# Mutating a minibinder against a YdbS-like PH domain

The starting design is a 71-residue minibinder whose two helices lie against a YdbS-like PH domain-containing protein from Actinomycetota. The target sequence may be just one domain of that protein. All structures and binding effects described here are computed predictions rather than measurements.

Target: MEHNRPLAQGAGTNVVVNVYPDRVELVSGWQGQNVVAVGLRQVVDATVRGVINATLIIETNDGRRMDVERMALPDARQVKEAIERQKKTAGLYE

Starting design: DDELEDLEVTDEDVEEAREFLAEAREVAAFIARNGADSPASREFMARNPYLIGYLVRTRRTAAAILARRRQ

Co-folded model of the target and the binder:
């Protein structure tokens, strides 16, 4: 049960997204004091929009949409791919 | 590098790249003026913990966009 090192990490200017085997965490606040966690079972879609101000958009099965703005494009794509890979590996893509 | 290979560069992308580089230059000037180890610079980076990383990793993309717009 190793949870202290994410499988993938990407940062917007005020938010860090960490991908773990079972969940995605959004860490914010200037000292990292705010953490929002979403189980991978709840994630129905992860998309990247834009180039310079790339935005990672995470949608959940209960209708929430979480936008991580101002990510470096490679970071946003890496996180999206990690989420998709984990869902496929765990058989969660339905 | 190849992240831009299939992208159609729009006027909006160019404008955002210019604004990005202006912001990056202003941040660099602030740090240089105060010194990276100064209290002002340390507080700025603590308040904006991810900004420098974003600026560093996005600079190549912004330069590539502007280079494609030039001949």
């Amino acid at each position: 049960m190793e949870h202290n090192r994410p499988l993938a990490q990407g940062a917007g200017t005020n938010v860090v997204v960490n991908v773990y085997p079972d969940r995605v965490e959004l860490v914010s606040g200037w000292q990292g004091q705010n953490v929002v966690a979403v189980g991978l079972r709840q994630v129905v879609d992860a998309t990247v929009r834009g180039v310079i101000n790339a935005t990672l958009i995470i949608e959940t099965n209960d209708g929430r949409r979480m936008d991580v703005e101002r990510m470096a494009l490679p970071d946003a794509r890496q996180v999206k791919e990690a989420i998709e890979r984990q869902k496929k590996t765990a058989g969660l893509y339905e | 590098d190849d992240e831009l290979e299939d992208l159609e560069v729009t006027d909006e992308d160019v404008e955002e790249a210019r604004e990005f580089l202006a912001e990056a230059r202003e941040v660099a000037a602030f740090i240089a003026r105060n010194g990276a180890d100064s209290p002002a610079s340390r507080e700025f980076m603590a308040r904006n913990p991810y900004l420098i990383g974003y600026l560093v990793r996005t600079r190549r993309t912004a330069a590539a966009i502007l280079a494609r717009r030039r001949q």

The binder surrounds target loop residue I52 with E16, A17 and F20 from helix 1 and T58 and I65 from helix 2, while L7 and I65 touch the adjacent target V51. Also on helix 2, R47 rests on target W30 and Y50 on target A11 and V16. Binder Y54 lies against target T13, R70, M71 and A72. Salt bridges join binder E23 to target R70 and binder R57 to target D75, and the backbone of binder E3 hydrogen-bonds to target R77.

Each round mutates the running best, initially the starting design, and is compared with it. Mutations always refer to the binder.

## Round 1: Y50N, Y54F

Together, Y50N and Y54F in helix 2 are predicted to improve binding. The smaller N50 leaves target V16, keeps A11 and gains a hydrogen bond to the backbone of target G12. F54 stays on target R70, M71 and A72 but gives up the tyrosine's T13 contact and its hydrogen bonds to N53 and the I52 backbone. A short amide may suit the exposed loop backbone, and a plain ring may settle more easily without a hydroxyl to satisfy, though their contributions cannot be separated. Both mutations are carried forward.

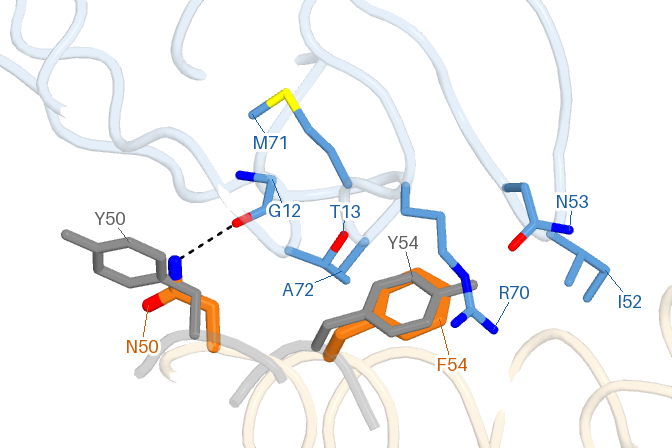
Y50N and Y54F with target G12, T13, I52, N53 and R70 to A72, showing old side chains in gray, new ones in orange and target residues in blue. In every panel, a dashed line is a polar contact in that particular model; the text counts only contacts that most of the models share.

## Round 2: P49R

With P49R in helix 2, the design is predicted to bind better. The proline has no steady target contact, whereas the arginine hydrogen-bonds to the backbone of target W30. Binder R47 also packs against W30 and L51 against target T13, while binder L7, N50 and R57 lose packing on target V51, A11 and D75, respectively. The gain may come from the new bond or from replacing a proline that constrains the helix. This becomes the running best.

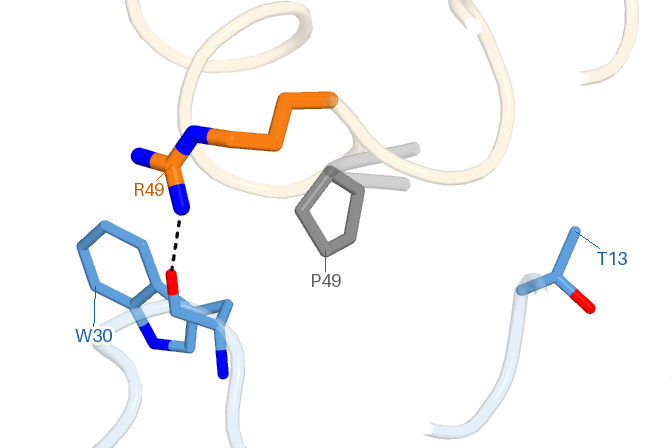
P49R with target T13 and W30.

## Round 3: D2Q

D2Q, in the N-terminal loop, leaves the ranking about the same. Neither residue holds a contact with the target, which probably explains why removing the charge matters little. Binder L7 regains target V51, but the mutation is not kept.

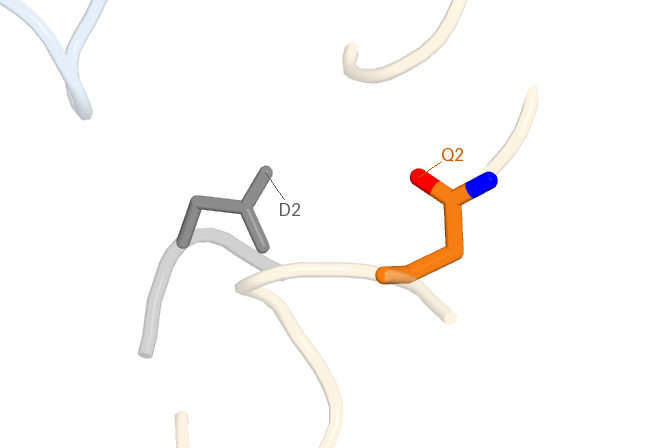
D2Q, with the old binder laid onto the new pose and no target residue close enough to draw.

## Round 4: L7F, F20T, R47L

The combination of L7F, F20T and R47L is predicted to impair binding severely. In the N-terminal loop, F7 packs against target V51, which leucine only grazes. T20 in helix 1 still meets target I52, and L47 in helix 2 still meets target W30. Binder N50 loses its bond to target G12, and T58 exchanges packing on I52 for a hydrogen bond to its backbone. Threonine offers less hydrophobic surface than phenylalanine and favors helices less, so it is a plausible cause, but no mutation is isolated. All three are dropped.

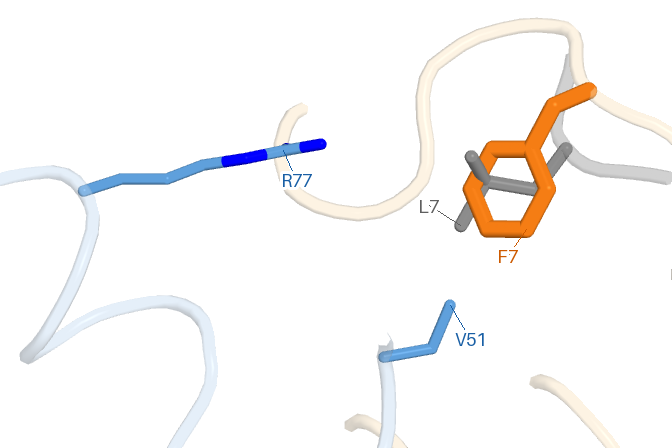
L7F with target V51 and R77.

## Round 5: E3I, L7I, T58S

The design carrying E3I, L7I and T58S ranks higher. In the N-terminal loop, I3 restores the backbone hydrogen bond to target R77, which E3 by now only brushes, and I7 lightly touches target V51, L73 and R77. In helix 2, S58 largely withdraws from target I52. Binder A17 and I65 also leave I52, while T61 gains target V51. A smaller residue at 58 may let the helix settle differently, but the contacts do not reveal which mutation helps. All three enter the running best.

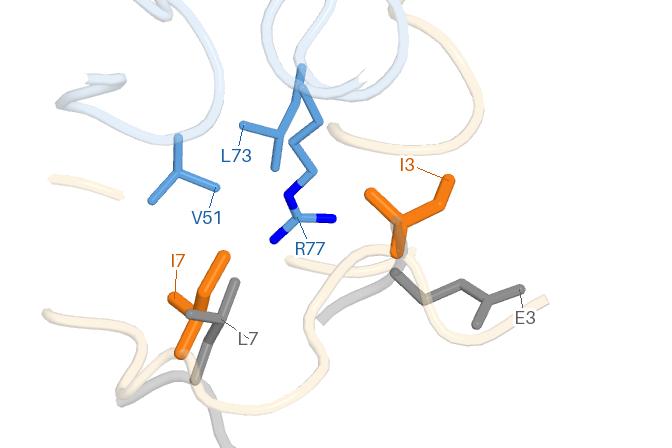
E3I and L7I with target V51, L73 and R77.

## Round 6: F20L, E26A, A64Q

F20L, E26A and A64Q together are predicted to destabilize the complex. L20 keeps the contact with target I52, and positions 26 (helix 1) and 64 (helix 2) have no steady contact before or after. Binder A17 and I65 return to I52 and I3 gains target P74, but T61 and I65 leave target V51 and N50 loses its bond to target G12. As in round 4, a smaller residue at 20 accompanies a setback, suggesting without proving that I52 favors the aromatic ring. The set is discarded.

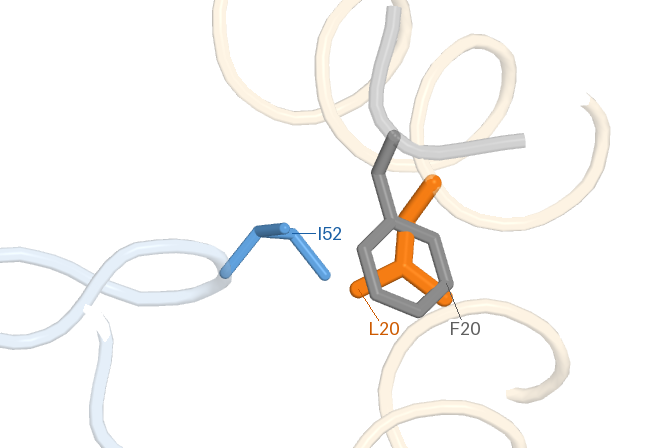
F20L with target I52.

## Round 7: A24Y, G53W

Introducing A24Y and G53W has little effect on predicted binding. Position 24 in helix 1 stays clear of the target. In helix 2, where glycine makes no steady contact, W53 covers target Q9, G10 and A11 and hydrogen-bonds to D75. Binder R57 gains packing on D75, but R47 leaves target W30, and N50 and L51 lose packing on target T13. Gains and losses may cancel, and the running best stands.

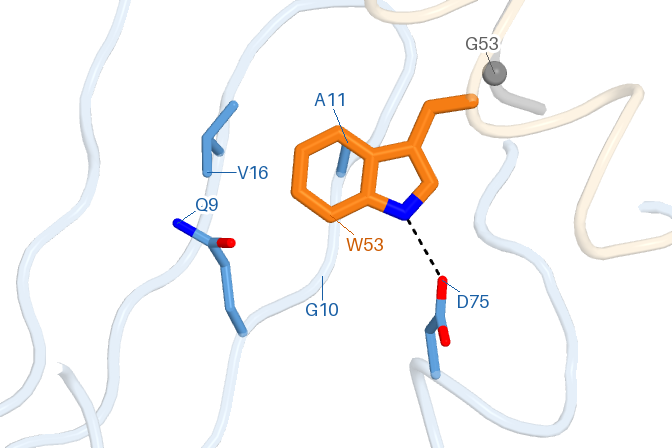
G53W with target Q9, G10, A11, V16 and D75.

## Round 8: G53W

G53W alone also ranks level with the running best. The indole again lies on target Q9 to A11 and bonds to D75. Binder N50 gains a hydrogen bond to the backbone of target T13, while L51 and F54 lose their packing on that residue. The bulky ring seems to win new surface at the expense of its neighbors, and it is not retained.

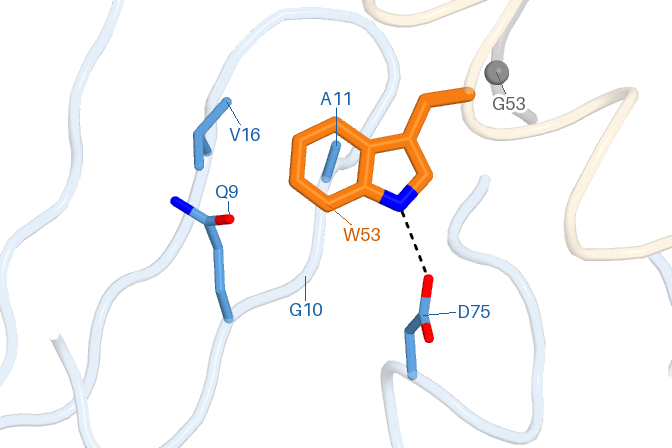
The single mutation G53W with target Q9 to A11, V16 and D75.

## Round 9: G53W, R60E

Pairing G53W with R60E neither stabilizes nor destabilizes the predicted complex appreciably. W53 repeats its contacts and adds target V16, while binder N50, L51 and F54 all lose packing on target T13. Position 60 in helix 2 has no steady contact with either charge, which may be why the reversal is tolerated. Neither mutation is kept.

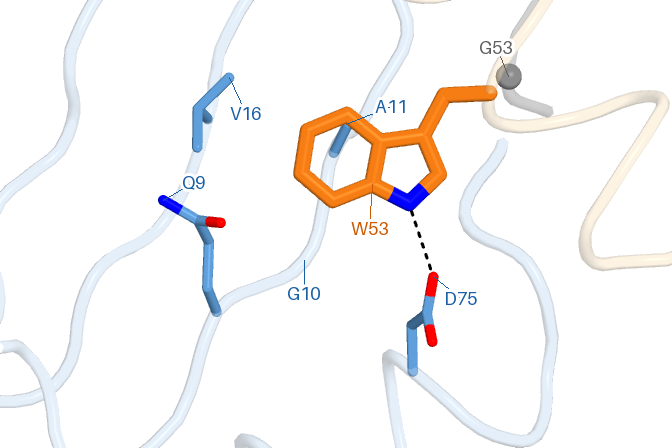
G53W with target Q9 to A11, V16 and D75.

## Round 10: E23P

E23P is predicted to bind far worse. The glutamate in helix 1 forms a salt bridge with target R70, and proline makes no steady contact in its place. The bond from binder N50 to target G12 also disappears. Proline both removes the charge and lacks the backbone NH that a helix needs, so the damage may reflect the lost ion pair, a distorted helix or both. E23 stays.

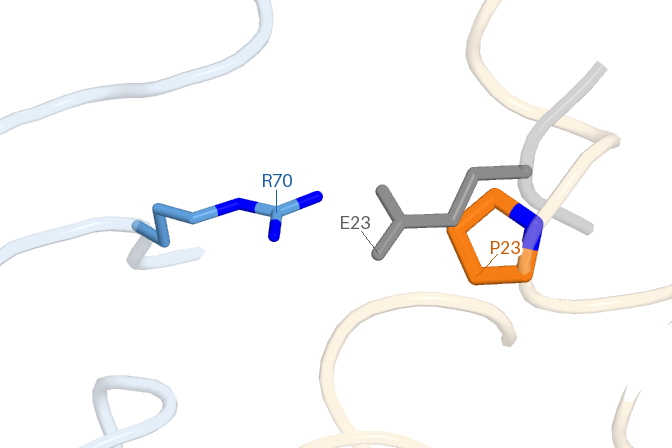
E23P with target R70.

## Round 11: G53W, R69A

For G53W with R69A, predicted binding is essentially unchanged. W53 engages target Q9 to A11, V16 and D75, and binder R57 packs on D75, but L51 and F54 again leave target T13. Binder position 69, near the end of helix 2, has no steady contact as either residue and appears to contribute little. The pair is set aside.

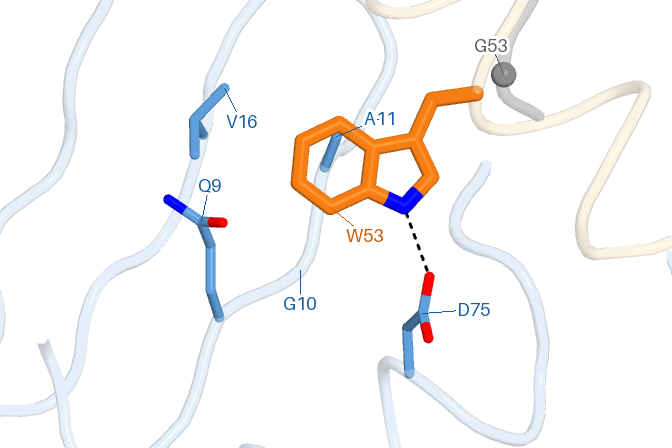
G53W beside target Q9 to A11, V16 and D75.

## Round 12: G53W, R57N, I65V

G53W, R57N and I65V, all in helix 2, rank about even with the running best. W53 makes the same contacts as in round 11. N57 replaces the salt bridge to target D75 with a neutral hydrogen bond, and V65 shifts from target V51 to I52. Binder A17 gains I52 as T61 loses it, and L51 leaves target T13. With both W53 and N57 bonding to it, D75 may not need a charged partner. Nothing is carried forward.

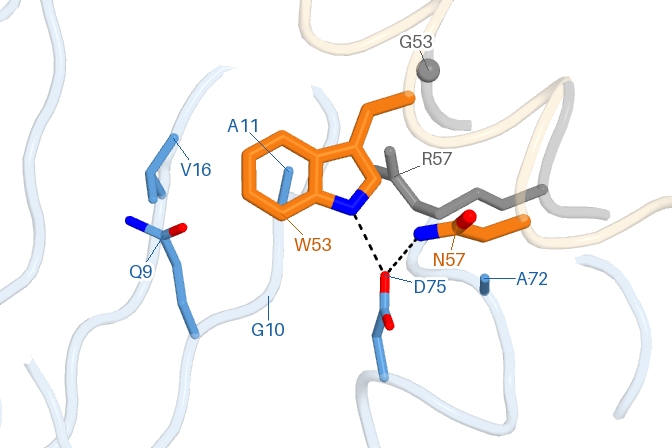
G53W and R57N with target Q9 to A11, V16, A72 and D75.

## Round 13: A36I

The ranking holds steady with A36I. Neither side chain at this binder loop position makes a lasting target contact, so the added hydrophobic bulk presumably has nothing on the target to cover. Alanine is retained.

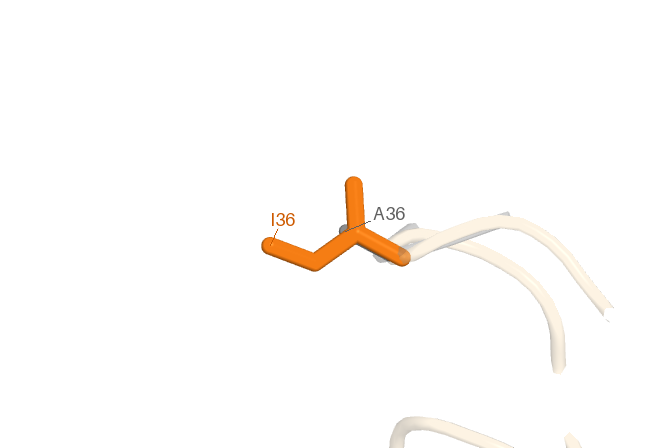
A36I, with no target residue close enough to draw.

## Round 14: E16A

E16A makes no clear difference to predicted binding. The glutamate in helix 1 packs against target I52, whereas alanine only skims I52 and N53. That contact appears dispensable, perhaps because binder F20 and T61 also cover I52. The running best is unchanged.

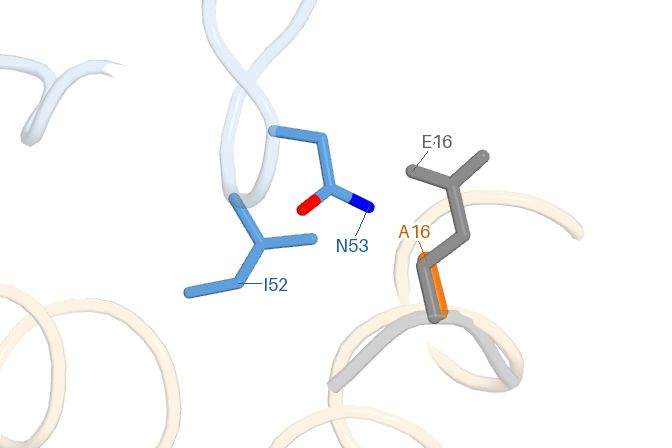
E16A with target I52 and N53.

## Round 15: G53W, I65V

With G53W and I65V, the design is predicted to bind about as well as before. W53 occupies its usual site, and V65 again moves from target V51 to I52. Binder A17 gains I52, and N50 gains target A11 and a bond to the T13 backbone. In exchange, binder L51 and F54 leave T13 and T61 leaves I52. Round 12 differs only by R57N, so arginine and asparagine seem equally acceptable there when these two mutations are present. Neither is adopted.

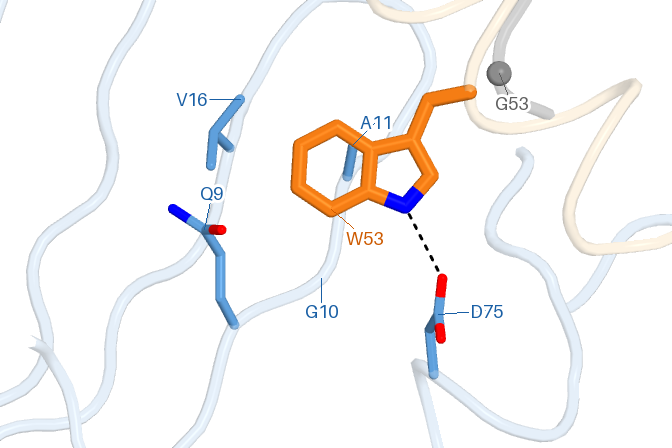
G53W near target Q9 to A11, V16 and D75.

## Round 16: N50Y, F54Y

N50Y and F54Y, which restore the starting tyrosines, rank lower. Y50 packs on target T13 and V16 but lacks asparagine's bond to the G12 backbone. Y54 recovers its hydrogen bonds to target N53 and the I52 backbone, yet loses the packing that F54 makes on I52, N53 and A72. This agrees with round 1 and suggests that additional hydrogen bonds need not outweigh a close fit, although the two positions again change together. N50 and F54 remain.

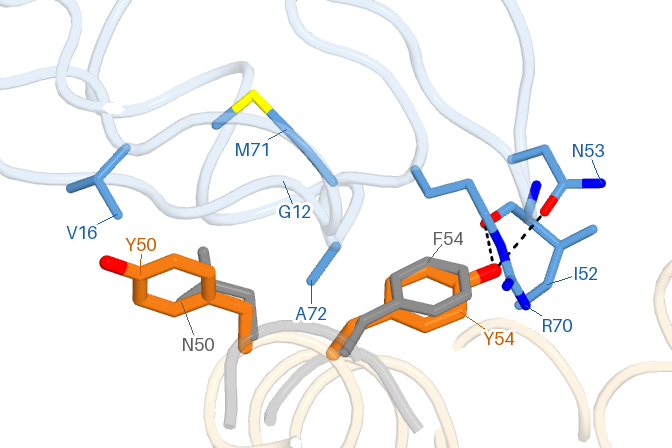
N50Y and F54Y with target G12, V16, I52, N53 and R70 to A72.

## Round 17: A62E

A62E in helix 2 leaves the predicted stability of the complex much the same. Both residues only graze target I52, so the carboxylate can probably remain exposed to solvent. Binder I65 gains packing on I52, but the mutation is not kept.

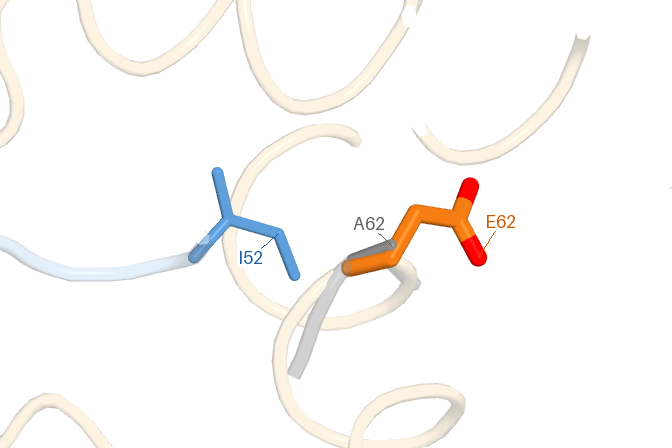
A62E with target I52.

## Round 18: R47M, F54Q, S58L

R47M, F54Q and S58L, all in helix 2, rank far lower. The resulting pose is too uncertain for new contacts to be assigned. In the running best, R47 rests on target W30, F54 fills the site between target T13, I52, N53 and R70 to A72, and S58 sits lightly beside I52 and A72. A polar glutamine may fill the ring's place poorly, and leucine may crowd its surroundings, but neither explanation is tested alone. The mutations are dropped.

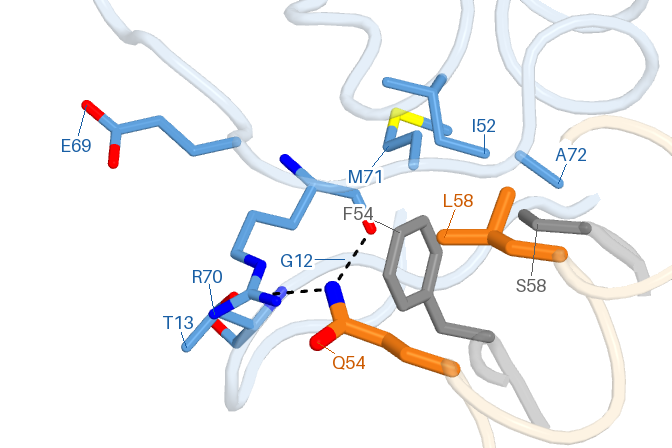
F54Q and S58L with target G12, T13, I52 and E69 to A72.

## The resulting design

The best design overall comes from round 5 and carries E3I, L7I, P49R, Y50N, Y54F and T58S. It is predicted to bind far better than the starting design, with a confidently modelled interface.

Final design: DDILEDIEVTDEDVEEAREFLAEAREVAAFIARNGADSPASREFMARNRNLIGFLVRSRRTAAAILARRRQ

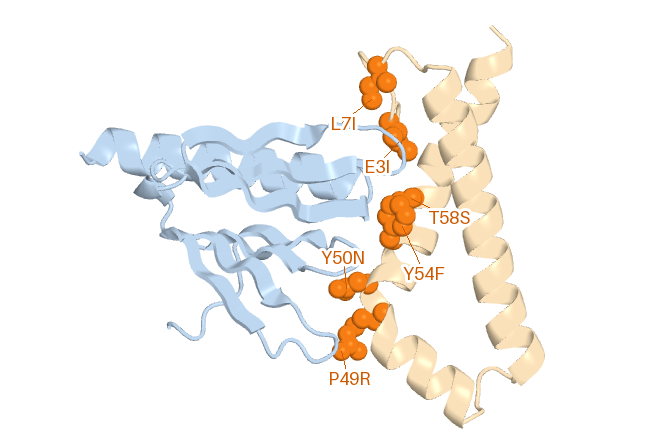
The final complex, with the target in pale blue, the binder in pale orange and side chains that differ from the start as orange spheres.

## What the target wants from a binder

The predictions favor an aromatic ring at binder position 54, against target T13, I52, N53 and R70 to A72, together with a small polar residue at 50 that bonds to the target G12 backbone. Phenylalanine and asparagine outrank two tyrosines. The hydrophobic target pair V51 and I52 is covered mainly by binder F20, T61 and I65, with D13 and E16 alongside, and the favored design has a small serine at 58.

Around this core, the models favor an acid at binder 23 facing target R70 and a hydrogen-bond donor at 57 facing target D75. Binder R47 rests on target W30, and the backbone at binder 3 bonds to target R77. Arginine is preferred to proline at binder 49, although its bond to W30 does not persist in the final model.

The predictions argue against proline at binder 23. Shrinking F20, replacing R47 with a hydrophobic residue, and combining a polar residue at 54 with bulk at 58 are also suspect, though each is tried only alongside other mutations. Tryptophan at binder 53 adds contacts without a predicted gain, consistently costing packing on target T13, and single mutations at the peripheral binder positions 2, 36 and 62 bring no predicted benefit.